The target was a DUF4974 domain-containing protein from an uncultured Duncaniella species.

Target sequence (residues cited without a prefix): MFENQPLRCIMRDLSRWYDFDYEFADSDIEEIIFLGSIPRYSDFTIAVSIIEKCSGLRISIRDGKVYIQRK

Starting antibody Fv (heavy chain H: and light chain L:, each numbered sequentially): VH: QVQLQQWGAGLLKPSETLSLTCAVYGGSLSGDYWSWIRQPPGKGLEWIGEIDDEGSTNYNPSLKSRVTISVDTSKNQFSLKLSSVTAADTAVYYCARDGDENFEFGLDNWGQGTLVTVSS VL: DVVMTQSPLSLPVTPGEPASISCRSSQSPSENTVVEYLDWYLQKPGQSPQLLIYLVKYRASGVPDRFSGSGSGTDFTLKISRVEAEDVGVYYCMQELDGRSTFGQGTKVEIK

The two are predicted to dock like this:
């Protein structure tokens, strides 16, 4: 479970768990405090949907790399 | 277990303002979106809009000019106002949770529904 | 405006037989989208709607495994592998796109 952490910490841990590369569109996004909860064994789609819903961000994937940006 | 209970006046005259309240029990407003949906008698569901605990709203564009959704975190409630009603606004109105609690998305908890009738 | 079109609008079925309901969106999400916010709801006679499927394919808690969802882009399908008498009611898809949610017009499933 991940709670009350900067998105940079959340994405670092998710990237290890799901084995993907990622990039924040803006450094301000890295420091957004994630207030939701993500179970350790969630499907990738569920984990991404939790981040999008709780943080109001858009997560996309291109050429196998995950991008995190403002809506 | 989260439960939604809703109330408000069920009979209105044309041009009045519809006003409904939904109270949340067994959970808090934070972390989720809270929605209003309506269903005219014998017809389908129509999404009206939603609000989060910080007051950020999204509205159905077809209703946006007449809709106000508000939240009162101190009472754990959210509300719907729909101005300038006509007979076309006669419907059962539902409140619902759009949340990720228990990692389940979508409108996973619904109020009991309130029939609002706009007289001629 | 997004329009969600369901097919068929009326679906009489025999208990034990499969059923399939189609939902088509007039607007596709961005091509690099990871998550598609497409839900299915059942409204049994005299009841509030209940969530069946969220995020295209995930069953809500307590929903039997005879219900499954699939699809992507603009085309989505709900399948019931073997219809039971308790499955009668009106089924709605709903898409959330750009902060707005839109229901389909509904599919009435009834036993015959």
């Amino acid at each position: 479970m991940f709670e009350n952490q900067p998105l940079r910490c959340i994405m670092r841990d998710l990237s290890r768990w799901y084995d993907f590369d990622y990039e924040f569109a803006d450094s301000d996004i890295e420091e957004i405090i994630f207030l939701g909860s993500i179970p350790r064994y969630s499907d990738f789609t569920i984990a991404v949907s939790i981040i999008e819903k709780c943080s109001g961000l858009r997560i996309s994937i291109r050429d196998g790399k995950v991008y995190i940006q403002r809506k | 277990q989260v439960q939604l209970q809703q109330w408000g006046a069920g009979l209105l005259k044309p041009s009045e303002t519809l006003s409904l309240t939904c109270a949340v029990y067994g959970g808090s407003l934070s972390g989720d979106y809270w929605s209003w949906i309506r269903q005219p008698p014998g017809k389908g569901l129509e999404w009206i809009g939603e609000i989060d605990d910080e007051g950020s709203t999204n509205y159905n564009p077809s209703l946006k000019s007449r809709v106000t959704i508000s939240v009162d975190t101190s009472k754990n409630q959210f509300s719907l106002k729909l101005s300038s009603v006509t007979a076309a606004d006669t419907a059962v109105y539902y409140c619902a949770r759009d949340g990720d609690e228990n990692f389940e998305f979508g409108l996973d908890n619904w109020g009991q529904g309130t029939l609002v009738t706009v007289s001629s | 405006d997004v329009v969600m079109t369901q097919s068929p609008l009326s679906l009489p079925v025999t208990p034990g037989e499969p059923a399939s309901i189609s939902c088509r969106s007039s607007q596709s999400p961005s091509e690099n989208t990871v998550v598609e916010y497409l839900d299915w709801y059942l409204q049994k006679p005299g009841q509030s709607p209940q969530l069946l499927i969220y995020l295209v394919k995930y069953r809500a808690s307590g929903v039997p495994d005879r219900f499954s969802g699939s699809g992507s882009g603009t085309d989505f399908t709900l399948k019931i592998s073997r219809v039971e008498a308790e499955d009668v009611g009106v089924y709605y898809c709903m898409q959330e796109l750009d902060g707005r949610s839109t229901f389909g017009q509904g599919t009435k499933v009834e036993i015959k």

All structures and binding outcomes were computed, and the judgements of interface quality were never tested by experiment.

With L:N32D and L:Y58D, the predicted association with the target deteriorated relative to the starting design, which served as the baseline. L:Asn32 in CDR-L1 had packed against Ile61 and shared a main-chain hydrogen bond with it, while L:Tyr58 in CDR-L2 had hydrogen-bonded to Asp43 and rested on Asp43, Thr45 and Ile46. The variant could not be placed reliably on the target. A carboxylate near Asp43 may have been repelled, but the two changes could not be separated.

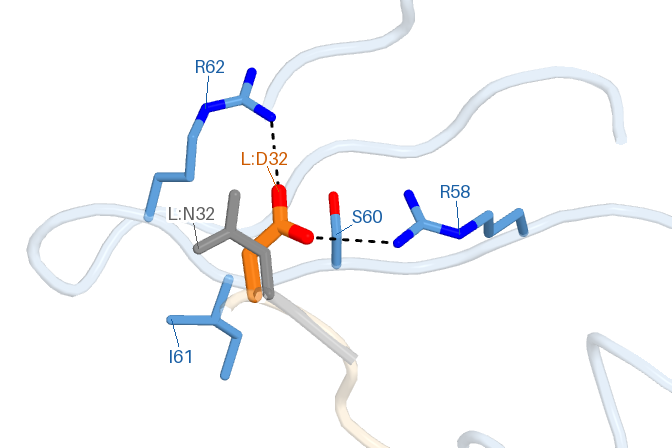
L:N32D near target Arg58, Ser60, Ile61 and Arg62, with the old side chain in gray, the new one in orange and target residues in blue. The close-ups each come from a single predicted structure, whose polar contacts are dashed; only those that persist from model to model count as bonds in the text.

Between the baseline and the design carrying H:F105A and L:Y58D, the better predicted binder was the baseline. H:Phe105 in CDR-H3 had covered Ser49, Ile50 and Lys53 on the target's helix, whereas alanine made no lasting contact. L:Asp58 only grazed Ile46. Both changes removed an aromatic ring from the interface, and either could have caused the loss.

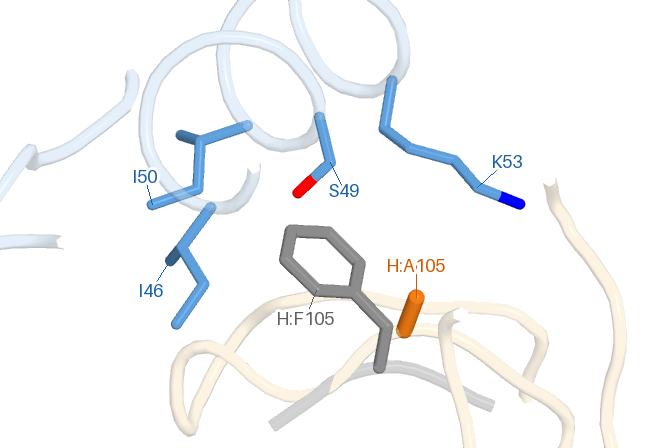
H:F105A beside target Ile46, Ser49, Ile50 and Lys53.

Introducing L:S30R and L:Y37R, both in CDR-L1, was predicted to leave binding intact. L:Tyr37 had packed on Ser49 and Lys53 and hydrogen-bonded to Glu52; arginine instead formed a salt bridge with Glu52 and hydrogen bonds to Ser49, including its backbone. L:Arg30 pressed against Arg58, which serine had hardly reached, bringing like charges together, and L:Thr33 gained a hydrogen bond to Arg58. Gains and costs may have cancelled, and neither change was retained.

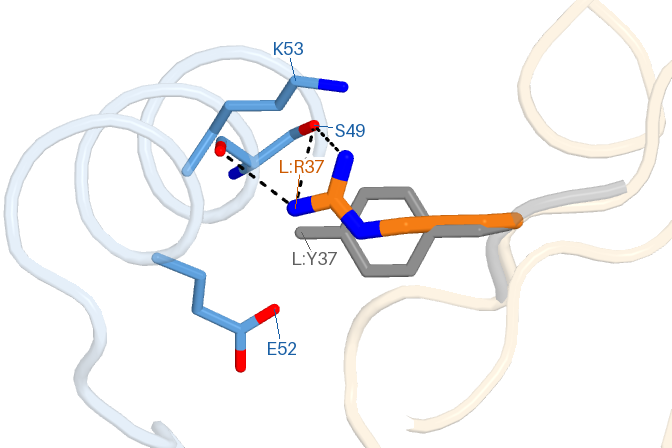
L:Y37R with target Ser49, Glu52 and Lys53.

The computed effect of L:N32Q on binding was essentially null. Glutamine gave up asparagine's packing against Ile61 but preserved the hydrogen bond between the two backbones. The side-chain contact therefore appeared dispensable, and the baseline stood.

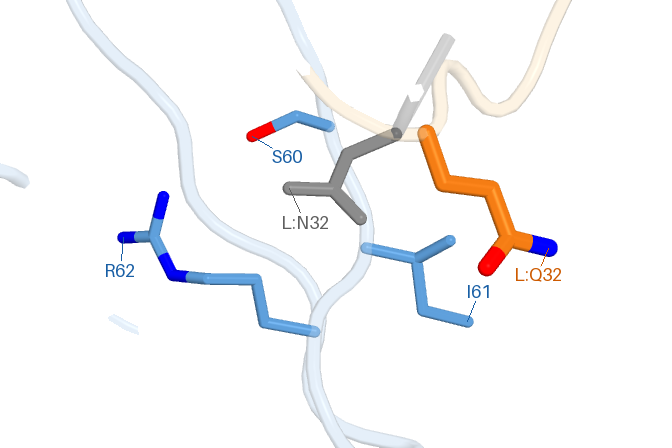
L:N32Q alongside target Ser60, Ile61 and Arg62.

The affinity of the L:Y58E variant was estimated to be lower than that of the baseline. Glutamate still packed on Ile46, but it lost tyrosine's hydrogen bond to Asp43 and contact with Thr45, and it placed a negative charge close to Asp43. H:Phe103 also lost contact with Met1. As a single change, this suggested that an acid was a poor substitute for a ring that could both cover the surface and bond to the target's carboxylate.

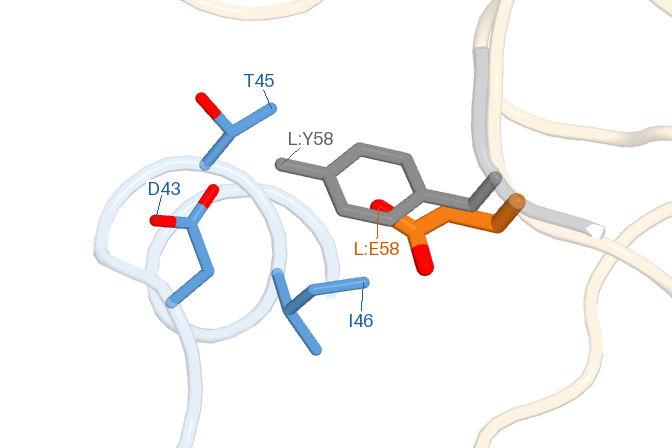
L:Y58E facing target Asp43, Thr45 and Ile46.

With L:N32K and L:V34G, the modelled association deteriorated sharply, and no dependable binding arrangement emerged. In the baseline, L:Val34 of CDR-L1 sat between the target's helix and strand, against Phe44, Val48, Ile59, Ser60 and Ile61. Glycine had no side chain to fill this largely hydrophobic site, a plausible cause of the decline, although the lysine may also have contributed.

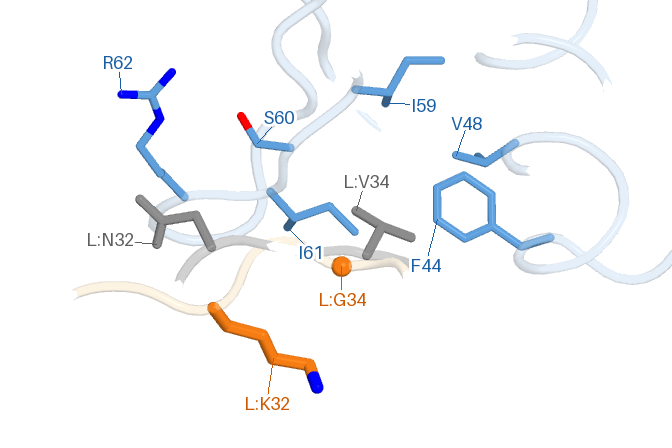
L:V34G and L:N32K with target Phe44, Val48 and Ile59 through Arg62.

When the variant combining H:D100I and L:N32G was compared with the baseline, the better predicted binder was the variant. H:Asp100 in CDR-H3 had only brushed Cys54, whereas isoleucine packed on Lys53, whose long aliphatic stem can accept a nonpolar partner. L:Gly32 shed the packing against Ile61 but kept the main-chain hydrogen bond. Added burial or greater freedom in the loop could have explained the gain, and both changes entered the new baseline.

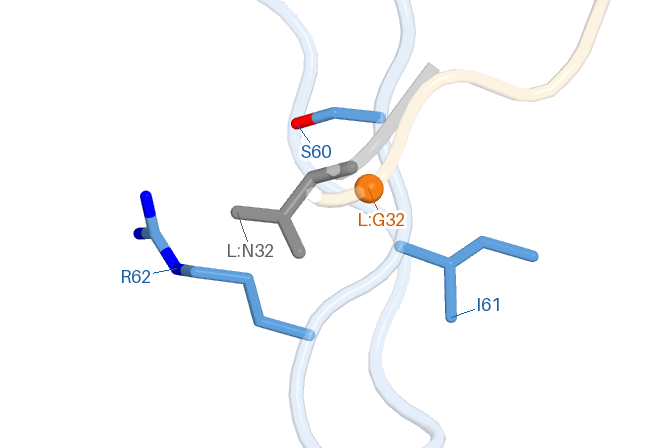
L:N32G next to target Ser60, Ile61 and Arg62.

Introducing L:S30P and L:G99D was predicted to raise binding. Proline packed on Arg58, where serine had made only marginal contact, and may also have stiffened CDR-L1. In CDR-L3, L:Gly99 had lacked a consistent partner, but aspartate formed a salt bridge with the C-terminal Lys71. Each change added a contact at a basic residue, so neither could be credited alone, and both were carried forward.

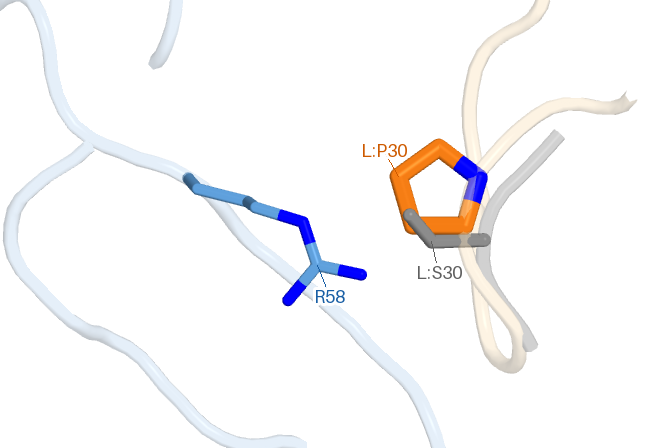
L:S30P beside target Arg58.

The predicted effect of L:Y58I together with L:E96S was unfavorable. Isoleucine retained packing on Ile46 but lost tyrosine's contacts with Asp43 and Thr45. In CDR-L3, serine abolished the salt bridge between L:Glu96 and Lys53 and found no replacement. L:Leu55 gained packing on Ser49, which apparently did not compensate for the loss of polar anchors at both positions.

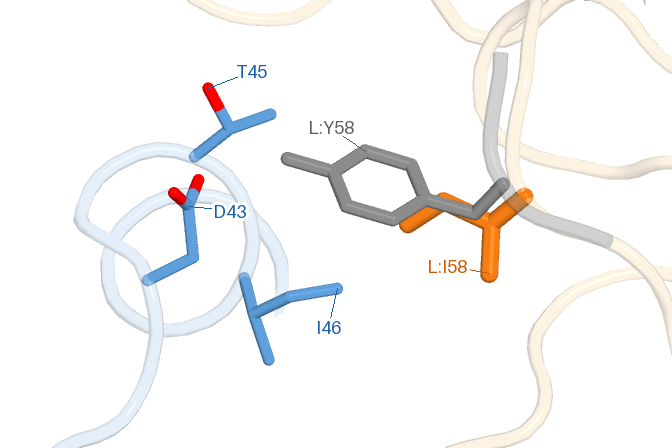
L:Y58I with target Asp43, Thr45 and Ile46.

For the design with L:P30I and L:G32S, the estimated affinity fell below that of the baseline. Isoleucine packed on Arg58 as proline had, and serine kept the main-chain bond to Ile61 while adding contact with Arg62. The intervening L:Glu31, however, lost its backbone hydrogen bond to Arg58. The contacts explained the decline poorly; replacing proline and glycine together may have altered the loop's preferred shape.

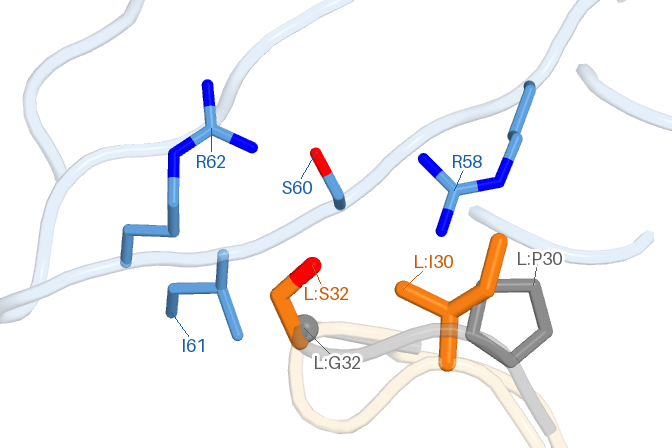
L:G32S and L:P30I near target Arg58, Ser60, Ile61 and Arg62.

With L:E31P and L:Y54I, the predicted association held. Proline barely reached Arg58, and the backbone hydrogen bond made by L:Glu31 disappeared. The framework residue L:Tyr54 had only skimmed Ile46, and isoleucine made no regular contact. Neither interaction seemed essential, and the changes were not adopted.

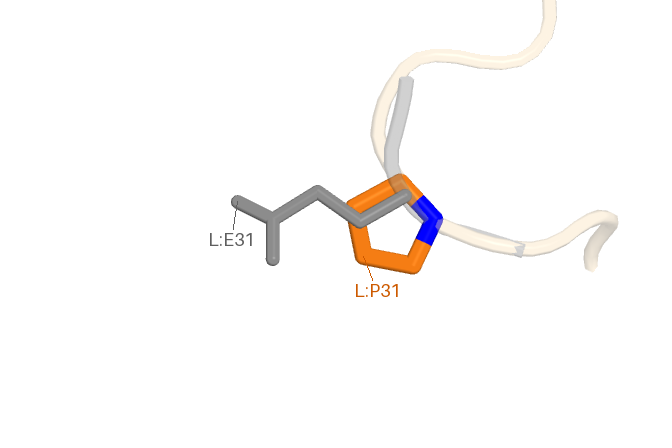
L:E31P, with no target residue close enough to be drawn.

Of the baseline and the H:F103M variant, neither was clearly the better predicted binder. H:Phe103 in CDR-H3 had lain against Ser37, Pro39 and Ile50; methionine kept Pro39 and Ile50 and exchanged Ser37 for Ile46. This patch did not appear to require an aromatic ring, though phenylalanine stayed in the baseline.

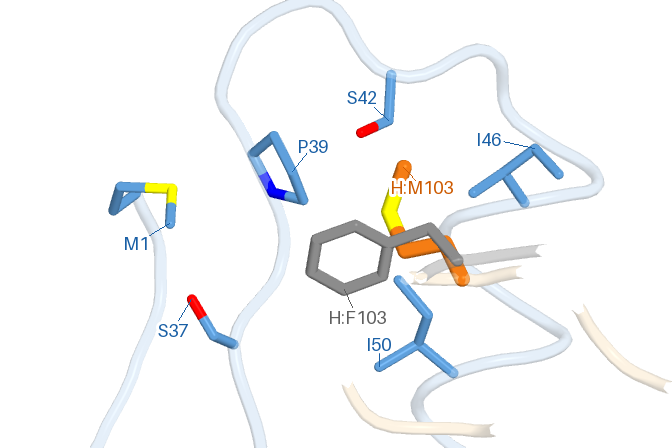
H:F103M among target Met1, Ser37, Pro39, Ser42, Ile46 and Ile50.

Introducing L:G32N and L:V34P was expected to lower binding. Restoring asparagine recovered its packing on Ile61, but L:Pro34 kept only Val48, Ile59 and Ile61 of valine's partners, losing Phe44 and Ser60. The backbone bond from L:Glu31 to Arg58 was also lost. Proline probably filled the hydrophobic site less completely, although the reversal of an accepted change at L:Gly32 may have shared the responsibility.

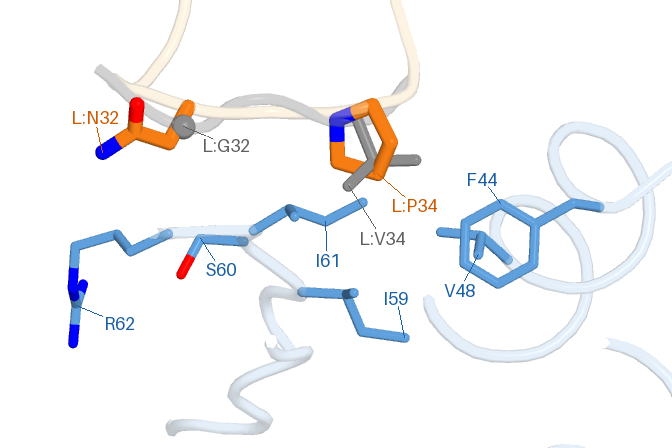
L:V34P and L:G32N with target Phe44, Val48 and Ile59 through Arg62.

H:F103G combined with L:E31K had no appreciable computed effect on binding. Glycine gave up the packing on Ser37, Pro39 and Ile50, and lysine retained only a glancing contact with Arg58 in place of the backbone hydrogen bond. The contacts did not explain this tolerance, which suggested that H:Phe103 contributed less than its size implied. The baseline was unchanged.

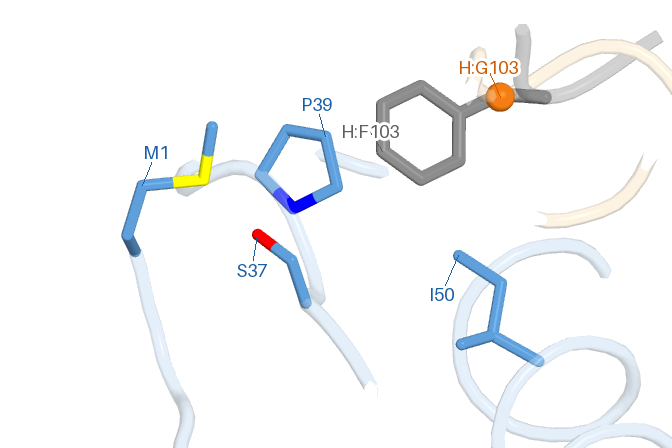
H:F103G near target Met1, Ser37, Pro39 and Ile50.

The H:E54S variant's affinity was estimated to be close to that of the baseline. Neither glutamate nor serine at this CDR-H2 position engaged the target consistently, so removing the charge presumably mattered little. The change was not kept.

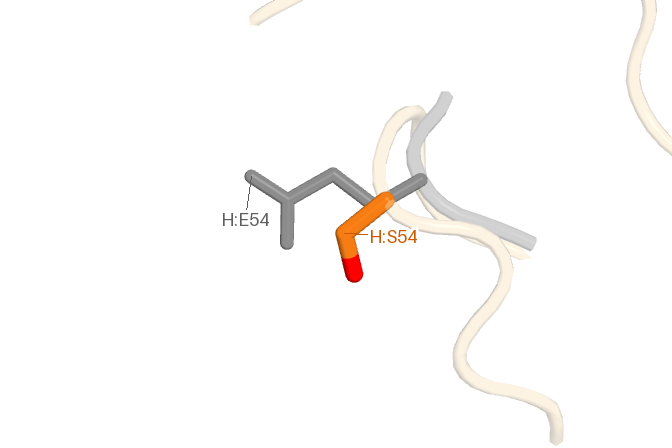
H:E54S, with no target residue near enough to be shown.

With L:L55D and L:E96V, the predicted association deteriorated markedly. L:Leu55 in CDR-L2 had lightly touched Thr45, Ile46 and Ser49, and L:Glu96 had paired with Lys53. Valine made no stable contact, and the antibody shifted on the target, with L:Asp55 now packing against Arg62 and forming a salt bridge to it. L:Tyr37 lost its packing on Ser49, as did L:Tyr58 on Asp43. Bringing a charge to the helix while removing a partner of Lys53 probably undermined the original arrangement.

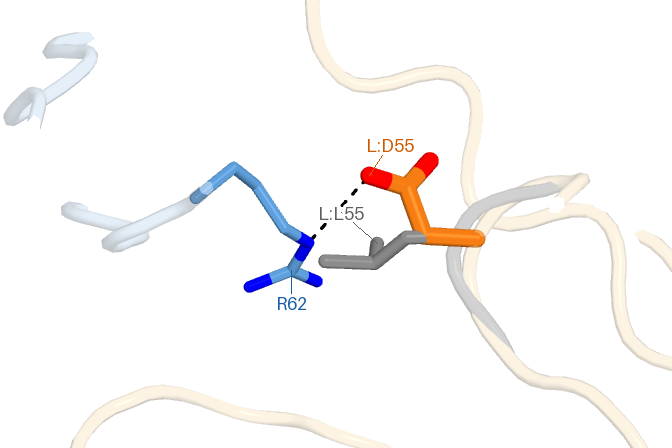
L:L55D and target Arg62, with the old binder superimposed on the new pose.

Between the baseline and the H:F105L variant, the predictions favored the variant. Leucine kept phenylalanine's packing on Ser49 and Lys53 but relinquished Ile50. Elsewhere, H:Phe103 regained Met1, L:Tyr37 hydrogen-bonded to the backbone of Ser49, and L:Leu55 packed on Ser49. A smaller hydrophobic side chain may have let its neighbors settle against the target while still reaching the helix, which alanine had failed to do. This change was incorporated into the baseline.

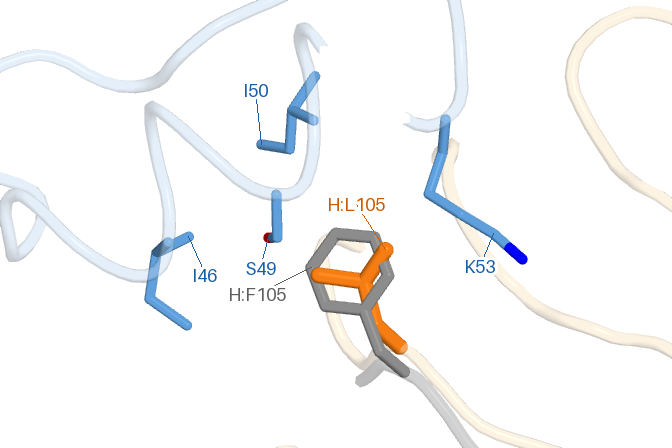
H:F105L beside target Ile46, Ser49, Ile50 and Lys53.

Introducing L:V34G and L:Y58H was predicted to lower binding greatly. Histidine preserved the hydrogen bond and packing at Asp43 and the contact with Ile46, losing only Thr45. Glycine traded all of valine's packing for a main-chain hydrogen bond to Ile59, while L:Tyr54 and L:Leu55 gained packing on Ile46. Both designs containing L:V34G had thus suffered large losses, which pointed to the emptied hydrophobic site, although that change was never tested alone.

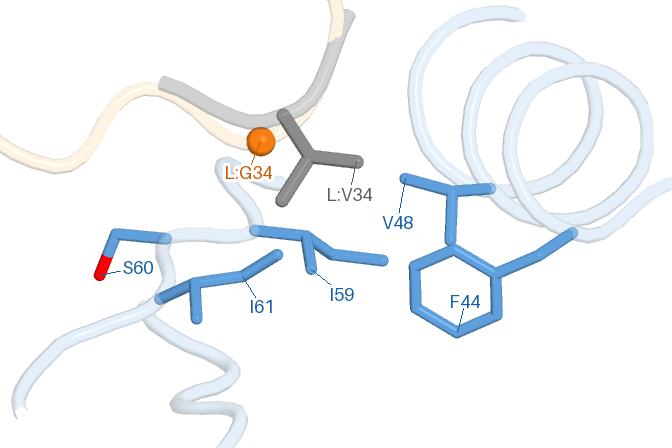
L:V34G with target Phe44, Val48, Ile59, Ser60 and Ile61.

The best design overall therefore carried H:D100I, H:F105L, L:S30P, L:N32G and L:G99D. Its interface was modelled with confidence, and its predicted binding was far better than that of the starting design.

Final sequence: VH: QVQLQQWGAGLLKPSETLSLTCAVYGGSLSGDYWSWIRQPPGKGLEWIGEIDDEGSTNYNPSLKSRVTISVDTSKNQFSLKLSSVTAADTAVYYCARDGIENFELGLDNWGQGTLVTVSS VL: DVVMTQSPLSLPVTPGEPASISCRSSQSPPEGTVVEYLDWYLQKPGQSPQLLIYLVKYRASGVPDRFSGSGSGTDFTLKISRVEAEDVGVYYCMQELDDRSTFGQGTKVEIK

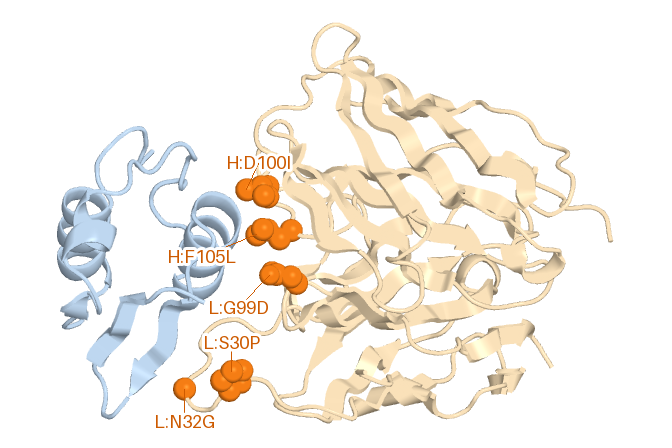
The final complex, with the target in pale blue, the binder in pale orange and side chains differing from the start as orange spheres.

Taken together, the predictions favored a binder that filled the site around Phe44, Val48, Ile59 and Ile61 with a branched hydrophobic side chain, as L:Val34 did, and presented a hydrogen-bonding ring, L:Tyr58, to Asp43, Thr45 and Ile46. Lys53 was best served by the acids H:Asp98 and L:Glu96 together with aliphatic packing from H:Ile100 and H:Leu105. L:Tyr37 supplied hydrogen bonds to Ser49 and Glu52, a role that arginine also appeared able to fill. The favored combinations further placed proline against Arg58, glycine at the main-chain bond to Ile61 and aspartate near Lys71, whereas H:Phe103, H:Glu54, L:Glu31 and L:Tyr54 tolerated replacement.

The predictions disfavored acids facing Asp43 and, on the evidence of paired changes, glycine or proline in place of L:Val34, alanine in place of H:Leu105, a charge in place of L:Leu55 and loss of the salt bridge between L:Glu96 and Lys53.